The starting design is a 68-residue minibinder with three helices, modelled against ferredoxin from Phormidium ambiguum IAM M-71.

Starting design: GESVEEKIKKAIKEFMKTLEKSLEEFAKKNGIDVETAMTLKGPGEDKRDKHLAKVIKDYIEKVKAITS

Target: MSTKTVLVCQSKACRKLGAAKVLAVFLAHSVPEVTVIGSTCLGQCGNGPMVLIEPEHIWYDRVNPDEVPAVIERHLKNDKPVLTMLYAKFHPKLK

In silico complex, binder last:
């Protein structure tokens, strides 16, 4: 069934905020039907580390590596976006 | 034909390319480097986001069309 693609922004600005470790934690926890990639700048790096999950269009901002397990377990494995982590600018109704 | 997954990955690639180009245009127009444009805050962030708005909107609509 449908796959998800997780984009973890690897722009210089996001890496300064810890995005390399965020990507590493996602990659270390393989989930069936989920592809994880390091992306170029997604336009929002002042609020990084940025994570975008497609095709759902769910954006997470200021993602801490310690929060990644919650995204994996709740969102990727159980289809329940982590509402407290949502990027409010792009998800104003849900946060 | 192309699978939904292949269409989504293609749309993502196009989005990243178009977004990078739009950021470069914004940075040049405003006399700043791209790294500065990426991290703007306050009124500067709003101005950048208005410049990027069509690229982001077009991408969202494209993905919705693929998955509808």
């Amino acid at each position: 069934m449908s796959t998800k693609t997780v984009l973890v922004c690897q722009s210089k600005a996001c890496r300064k905020l810890g995005a390399a470790k965020v990507l590493a934690v996602f990659l270390a926890h393989s989930v069936p039907e989920v592809t994880v990639i390091g992306s170029t700048c997604l336009g929002q790096c002042g609020n990084g580390p940025m994570v975008l999950i497609e095709p759902e269009h769910i954006w997470y901002d200021r993602v801490n590596p310690d929060e990644v397990p919650a995204v994996i377990e709740r969102h990727l494995k159980n289809d329940k976006p982590v509402l407290t982590m949502l990027y409010a600018k792009f998800h104003p109704k849900l946060k | 034909g192309e699978s939904v997954e292949e269409k989504i990955k293609k749309a993502i690639k196009e989005f990243m390319k178009t977004l990078e180009k739009s950021l470069e245009e914004f940075a040049k127009k405003n006399g700043i480097d791209v790294e500065t444009a990426m991290t703007l805050k306050g009124p500067g962030e709003d101005k950048r986001d208005k410049h990027l708005a069509k690229v982001i909107k077009d991408y969202i609509e494209k993905v919705k069309a693929i998955t509808s």

All structures and binding outcomes described here are computed, not measured.

Helix 1 lays the binder's Ile12, Met16 and Leu19 along the target's strands and the loop carrying Leu42. From helix 2, Met38 makes a backbone hydrogen bond to target Gly46, and Glu35 pairs with target Lys12. Helix 3 begins with polar contacts to the target's Gly43, Gln44, Asn47 and Lys89, and ends against its Glu54 and Pro55.

Each variant is made from, and compared with, the best design so far, called the incumbent.

## Variant 1: I12Y

What happens when an aromatic ring replaces isoleucine in helix 1?

Prediction: I12Y comes out far behind the starting design. Binder Ile12 rests against the target's Thr5, Leu7 and Glu54, whereas the tyrosine variant cannot be placed with confidence. A long ring with a polar tip may fit poorly on this strand surface.

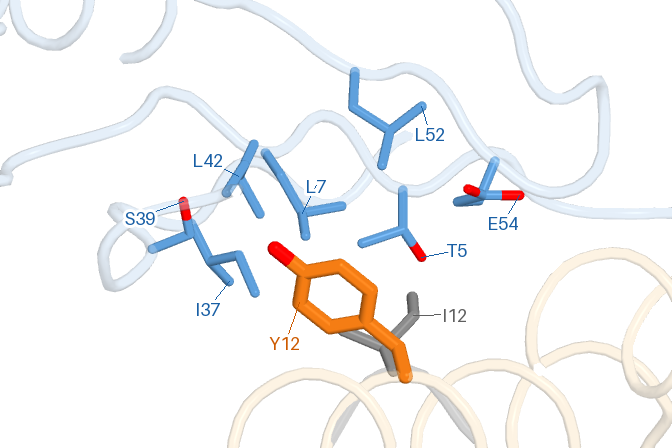
I12Y is laid onto the incumbent's pose near target Thr5, Leu7 and Glu54, with the old side chain gray, the new one orange and target residues blue. Each close-up shows one of several predicted models, with close polar atoms joined by dashes; some don't hold up in repeat predictions, and the text doesn't count them.

## Variant 2: L52F

How does phenylalanine fare in place of the binder's Leu52, in helix 3?

Prediction: L52F brings a large predicted loss. The leucine only grazes target Gly43, yet the variant has no reliable binding pose. So light a contact does not explain the result.

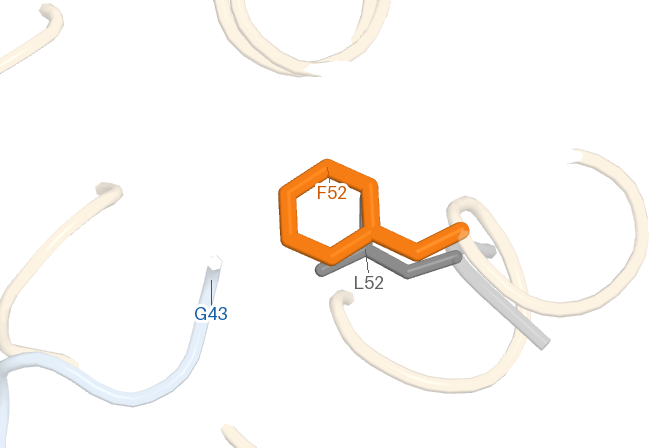
L52F is shown beside target Gly43.

## Variant 3: M16F

Can phenylalanine stand in for methionine in helix 1?

Prediction: With M16F, predicted affinity decreases sharply. Binder Met16 lies against target Ser39, and no dependable arrangement of the complex emerges with phenylalanine. Both side chains are nonpolar, but methionine can bend to follow a surface in a way the rigid ring probably cannot.

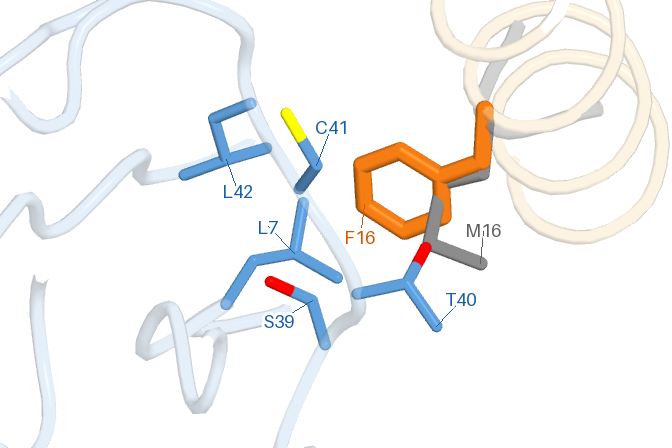
M16F appears with target Leu7, Ser39, Thr40, Cys41 and Leu42.

## Variant 4: I12M

What does a flexible, nonpolar side chain do at binder position 12?

Prediction: I12M is far inferior by the score. Isoleucine's fit against target Thr5, Leu7 and Glu54 gives way to an uncertain pose. Since tyrosine and methionine both fare badly, the site seems to favor the compact, branched shape of isoleucine, beyond hydrophobicity alone.

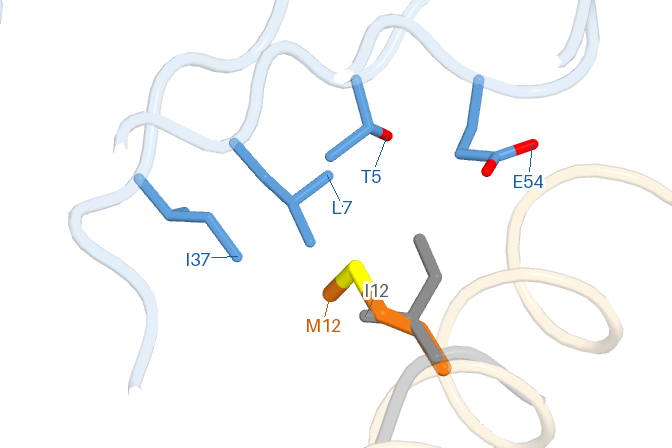
I12M is overlaid on the incumbent's pose among target Thr5, Leu7, Ile37 and Glu54.

## Variant 5: Y59F

What follows from removing the hydroxyl of the binder's Tyr59, in helix 3?

Prediction: The predicted effect of Y59F is strongly negative. Tyr59 both leans on target Glu54 and hydrogen-bonds to it, while the phenylalanine variant finds no convincing placement. Because only the hydroxyl differs, that hydrogen bond is likely an important anchor.

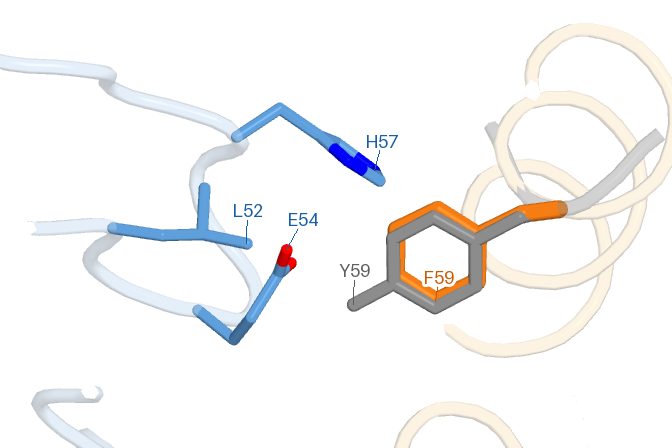
Y59F is set onto the incumbent's pose next to target Leu52, Glu54 and His57.

## Variant 6: E5R

How does the design respond to a charge reversal near the start of helix 1?

Prediction: E5R gives a large predicted gain and becomes the incumbent. Binder Glu5 touches target Thr3. Arg5 keeps that contact and adds a salt bridge to target Glu33 and a hydrogen bond to target Thr35. Elsewhere, binder Met38 gains a backbone hydrogen bond with target Cys45. The benefit could come from the new bonds, from removing a negative charge near Glu33, or from both.

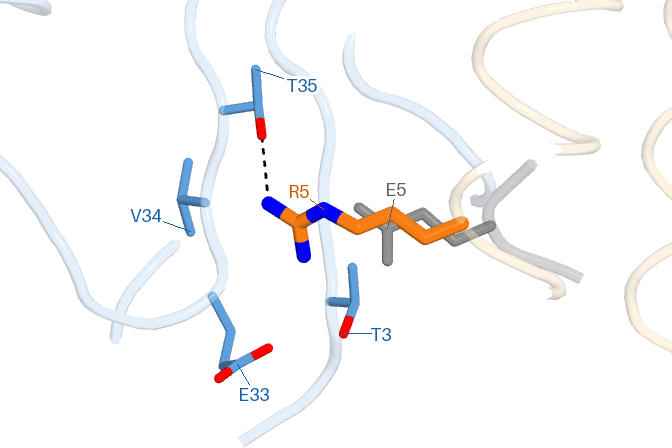
E5R is shown with target Thr3, Glu33, Val34 and Thr35.

## Variant 7: I60T

Does a smaller, more polar residue suit position 60 in helix 3?

Prediction: I60T is about level with the incumbent by the score and is not kept. Threonine sits against target His57 just as isoleucine does, so this contact seems not to require a fully nonpolar side chain. Elsewhere, binder Ile56 gains contact with target Phe90, while binder Glu35 loses its salt bridge to target Lys12.

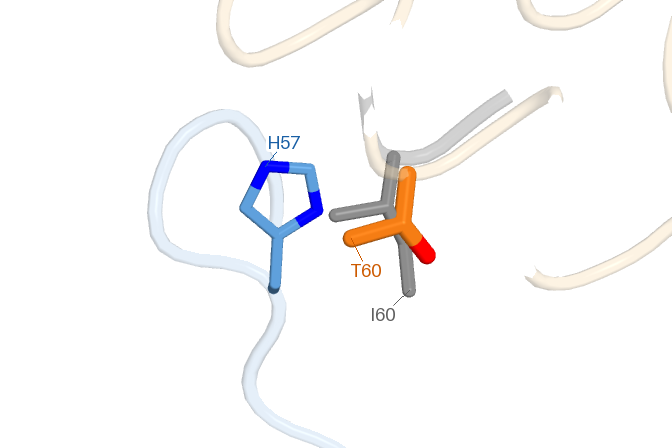
I60T is drawn next to target His57.

## Variant 8: E35Q

What is the effect of neutralizing the binder's Glu35, in helix 2?

Prediction: E35Q comes out behind in the prediction. Glu35 forms a salt bridge with target Lys12, whereas Gln35 only brushes Lys12 and its neighbor Ala13. Glutamine has nearly the same size and shape as glutamate, which points to the missing charge as the cause.

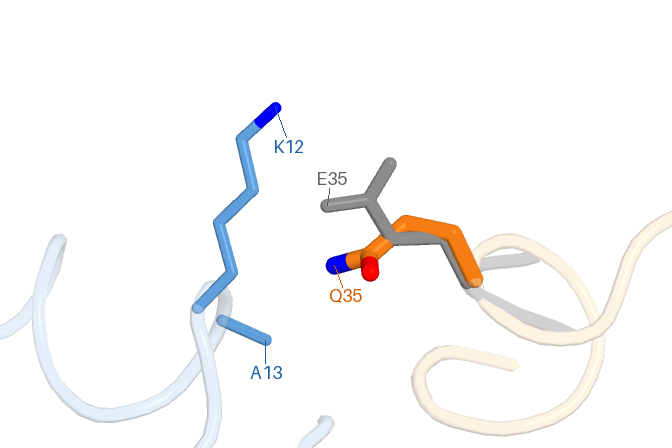
E35Q appears beside target Lys12 and Ala13.

## Variant 9: M16N

How does a short, polar side chain fare at binder position 16?

Prediction: M16N produces a large predicted loss. Methionine's contact with target Ser39 has no counterpart to inspect, as the variant's pose is unreliable. Asparagine may be too short and too costly to bury. Together with M16F, this suggests a need for reach, flexibility and nonpolar character at once.

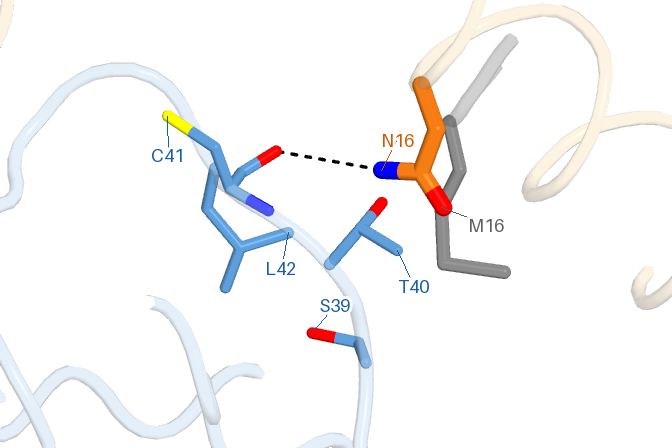
M16N is shown with target Ser39, Thr40, Cys41 and Leu42.

## Variant 10: E45L

What happens when leucine replaces glutamate at the start of helix 3?

Prediction: Predicted affinity decreases steeply with E45L. Binder Glu45 hydrogen-bonds to target Asn47 and forms a salt bridge with target Lys89. A leucine side chain can do neither, which plausibly explains why the variant has no well-defined position on the target.

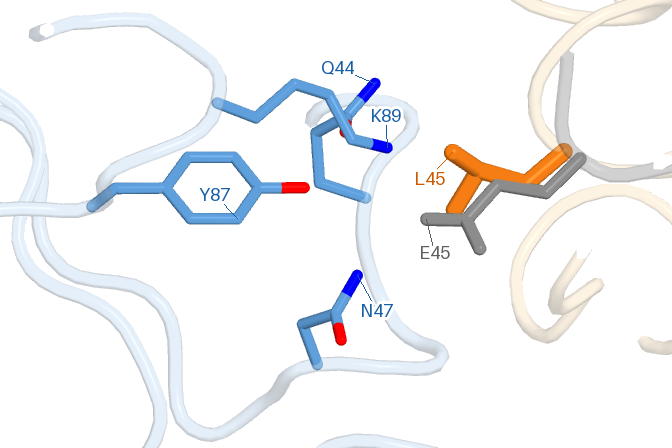
E45L is laid onto the incumbent's pose among target Gln44, Asn47, Tyr87 and Lys89.

## Variant 11: L19Y

Can tyrosine take the place of the binder's Leu19, in helix 1?

Prediction: L19Y falls far behind the incumbent in the prediction. Leu19 makes a hydrophobic contact with target Leu42, and with tyrosine the complex cannot be modelled confidently. The larger ring may crowd this target loop.

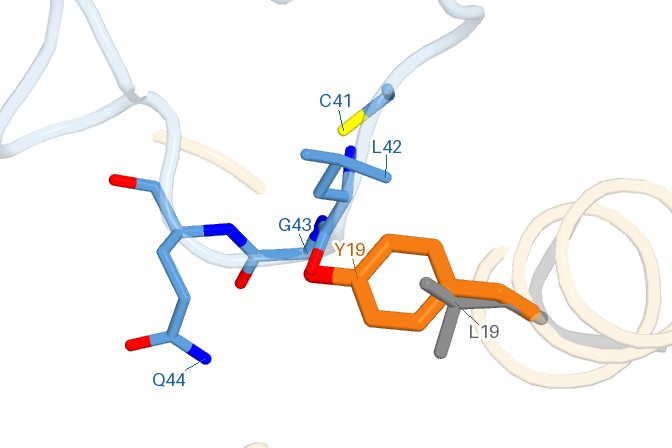
L19Y is overlaid on the incumbent's pose by target Cys41, Leu42, Gly43 and Gln44.

## Variant 12: I56L

Does it matter where the side chain branches at position 56, in helix 3?

Prediction: I56L is superior by the score, and the incumbent becomes E5R/I56L. Ile56 skims target His57 and Phe90, while Leu56 skims target Trp59 and Phe90. Binder Ile12 also loses its contact with target Glu54. Leucine may suit the aromatic patch better, but such faint contacts do not clearly account for the gain.

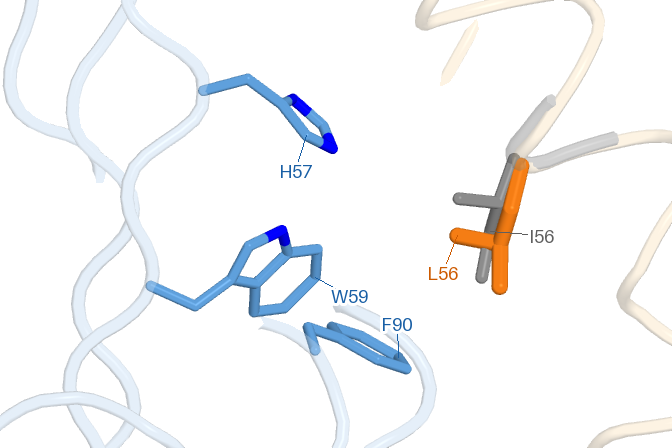
I56L is drawn with target His57, Trp59 and Phe90.

## Variant 13: R5S

What does small, uncharged serine do at binder position 5?

Prediction: R5S leaves predicted affinity about the same, so arginine stays. In this incumbent's model, Arg5 touches target Thr3 and hydrogen-bonds to target Thr35, without the Glu33 salt bridge. Ser5 scarcely reaches Thr3, but binder Lys9 takes up a hydrogen bond to Thr35. The binder's Ile12 and Glu35 also gain packing against target Glu54 and Lys12, respectively. The earlier gain from E5R may therefore owe more to removing glutamate than to adding arginine.

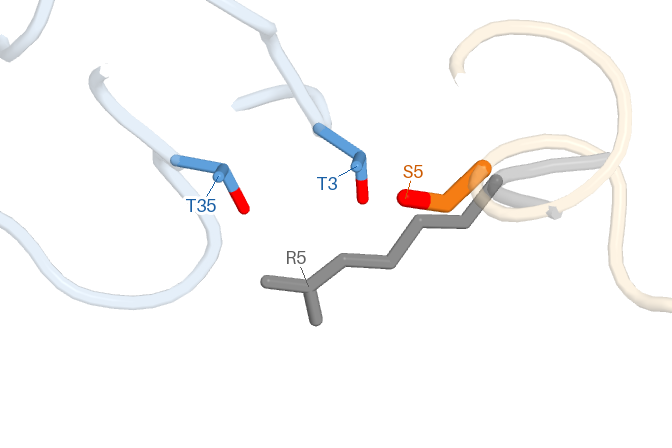
R5S appears next to target Thr3 and Thr35.

## Variant 14: L52Y

How does tyrosine fare at binder position 52?

Prediction: The predicted effect of L52Y is roughly neutral, and leucine is retained. Tyr52 lies more fully against target Gly43 than leucine does. Binder Met38 gains contact with target Ser11, and binder Leu56 with target Phe90. In exchange, target Cys45 loses its backbone hydrogen bond to Met38 and its contact with binder Thr39, so the changes may cancel.

Ring size alone thus cannot explain the result for L52F. The hydroxyl could matter, as could the E5R/I56L background, and these variants do not separate the two.

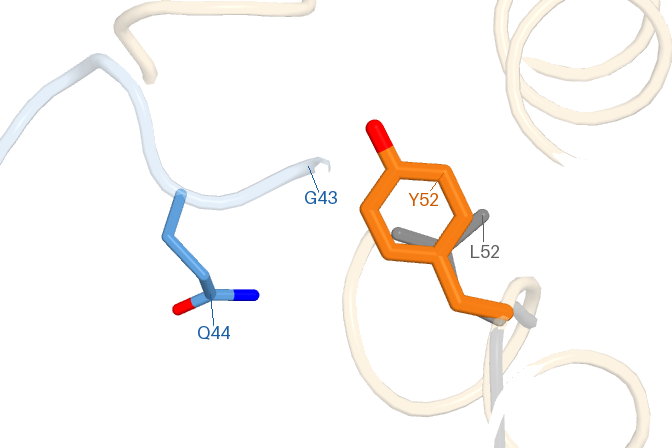
L52Y is shown beside target Gly43 and Gln44.

## Variant 15: L19Y

What does tyrosine do at binder position 19 with E5R/I56L in place?

Prediction: L19Y again brings a large predicted loss. Leu19 still nestles against target Leu42, and the tyrosine variant again lacks a trustworthy pose. The same result on both backgrounds supports a local misfit of the ring.

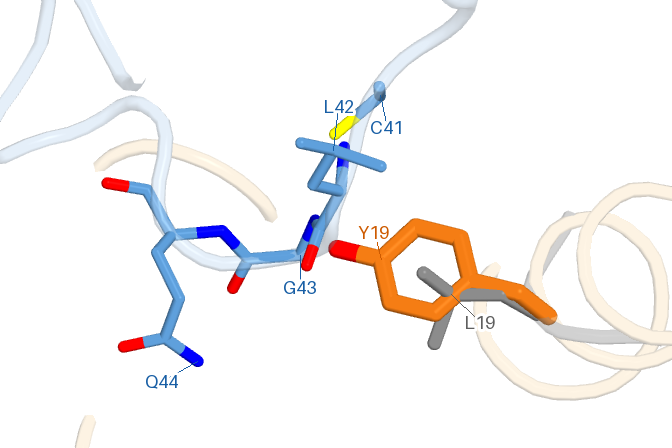
L19Y is set onto the incumbent's pose near target Cys41, Leu42, Gly43 and Gln44.

## Variant 16: I60E

How does a negative charge fare at binder position 60?

Prediction: With I60E, predicted affinity increases, and the mutation is kept. Glu60 rests against target His57, as isoleucine does. Contacts also appear between binder Ile8 and target Pro55, binder Leu56 and target Trp59, and binder Val63 and target Glu54.

Since threonine makes little difference here, polarity alone is probably not enough. A carboxylate may complement the histidine or let the helices settle more closely, although no salt bridge or hydrogen bond to His57 is modelled.

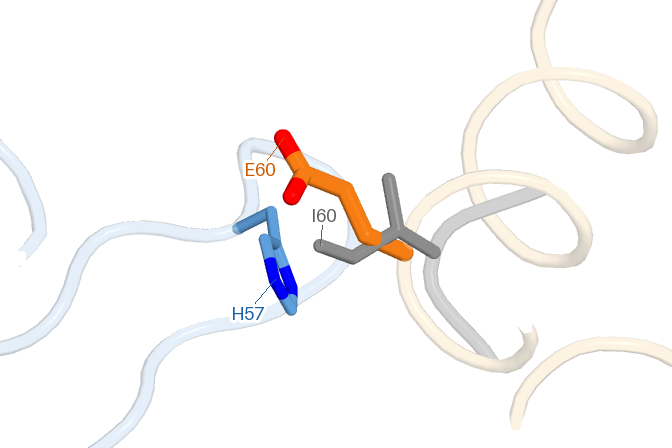
I60E is drawn beside target His57.

## The resulting design

The best design is E5R/I56L/I60E. It comes out far ahead of the starting design in the prediction, and its interface is modelled with confidence.

Final sequence: GESVREKIKKAIKEFMKTLEKSLEEFAKKNGIDVETAMTLKGPGEDKRDKHLAKVLKDYEEKVKAITS

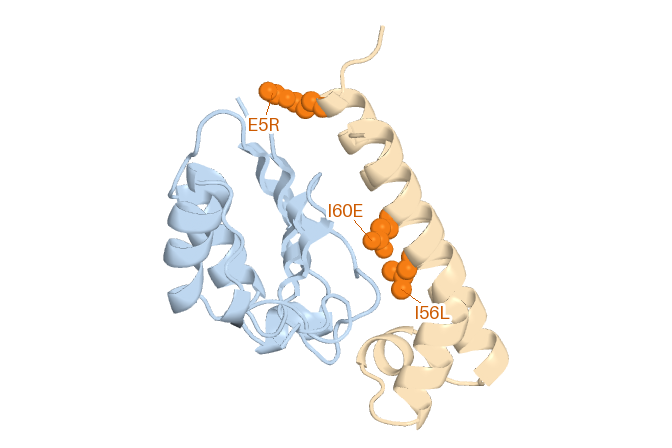
The whole complex is shown with the target pale blue, the binder pale orange and the side chains of E5R/I56L/I60E as orange spheres.

## What this target wants from a binder

Along helix 1, the predictions favor nonpolar side chains of particular shapes: branched Ile12 on target Thr5, Leu7 and Glu54, flexible Met16 on target Ser39, and Leu19 on target Leu42. They also favor matched polar partners: the Tyr59 hydroxyl for target Glu54, acidic Glu45 for target Asn47 and Lys89, and acidic Glu35 for target Lys12.

Around these anchors, the predictions prefer leucine to isoleucine at binder position 56, near target Trp59, and glutamate at position 60, against target His57. Position 5 does about equally well with arginine or serine, and position 52 with leucine or tyrosine.

The changes to avoid, by these predictions, are the aromatic replacements at binder positions 12, 16 and 19, methionine at 12, asparagine at 16, and removal of the Tyr59 hydroxyl or of the charge at 35 or 45. Phenylalanine at 52 is disfavored, at least in the starting design, as is glutamate at 5, close to the target's own Glu33.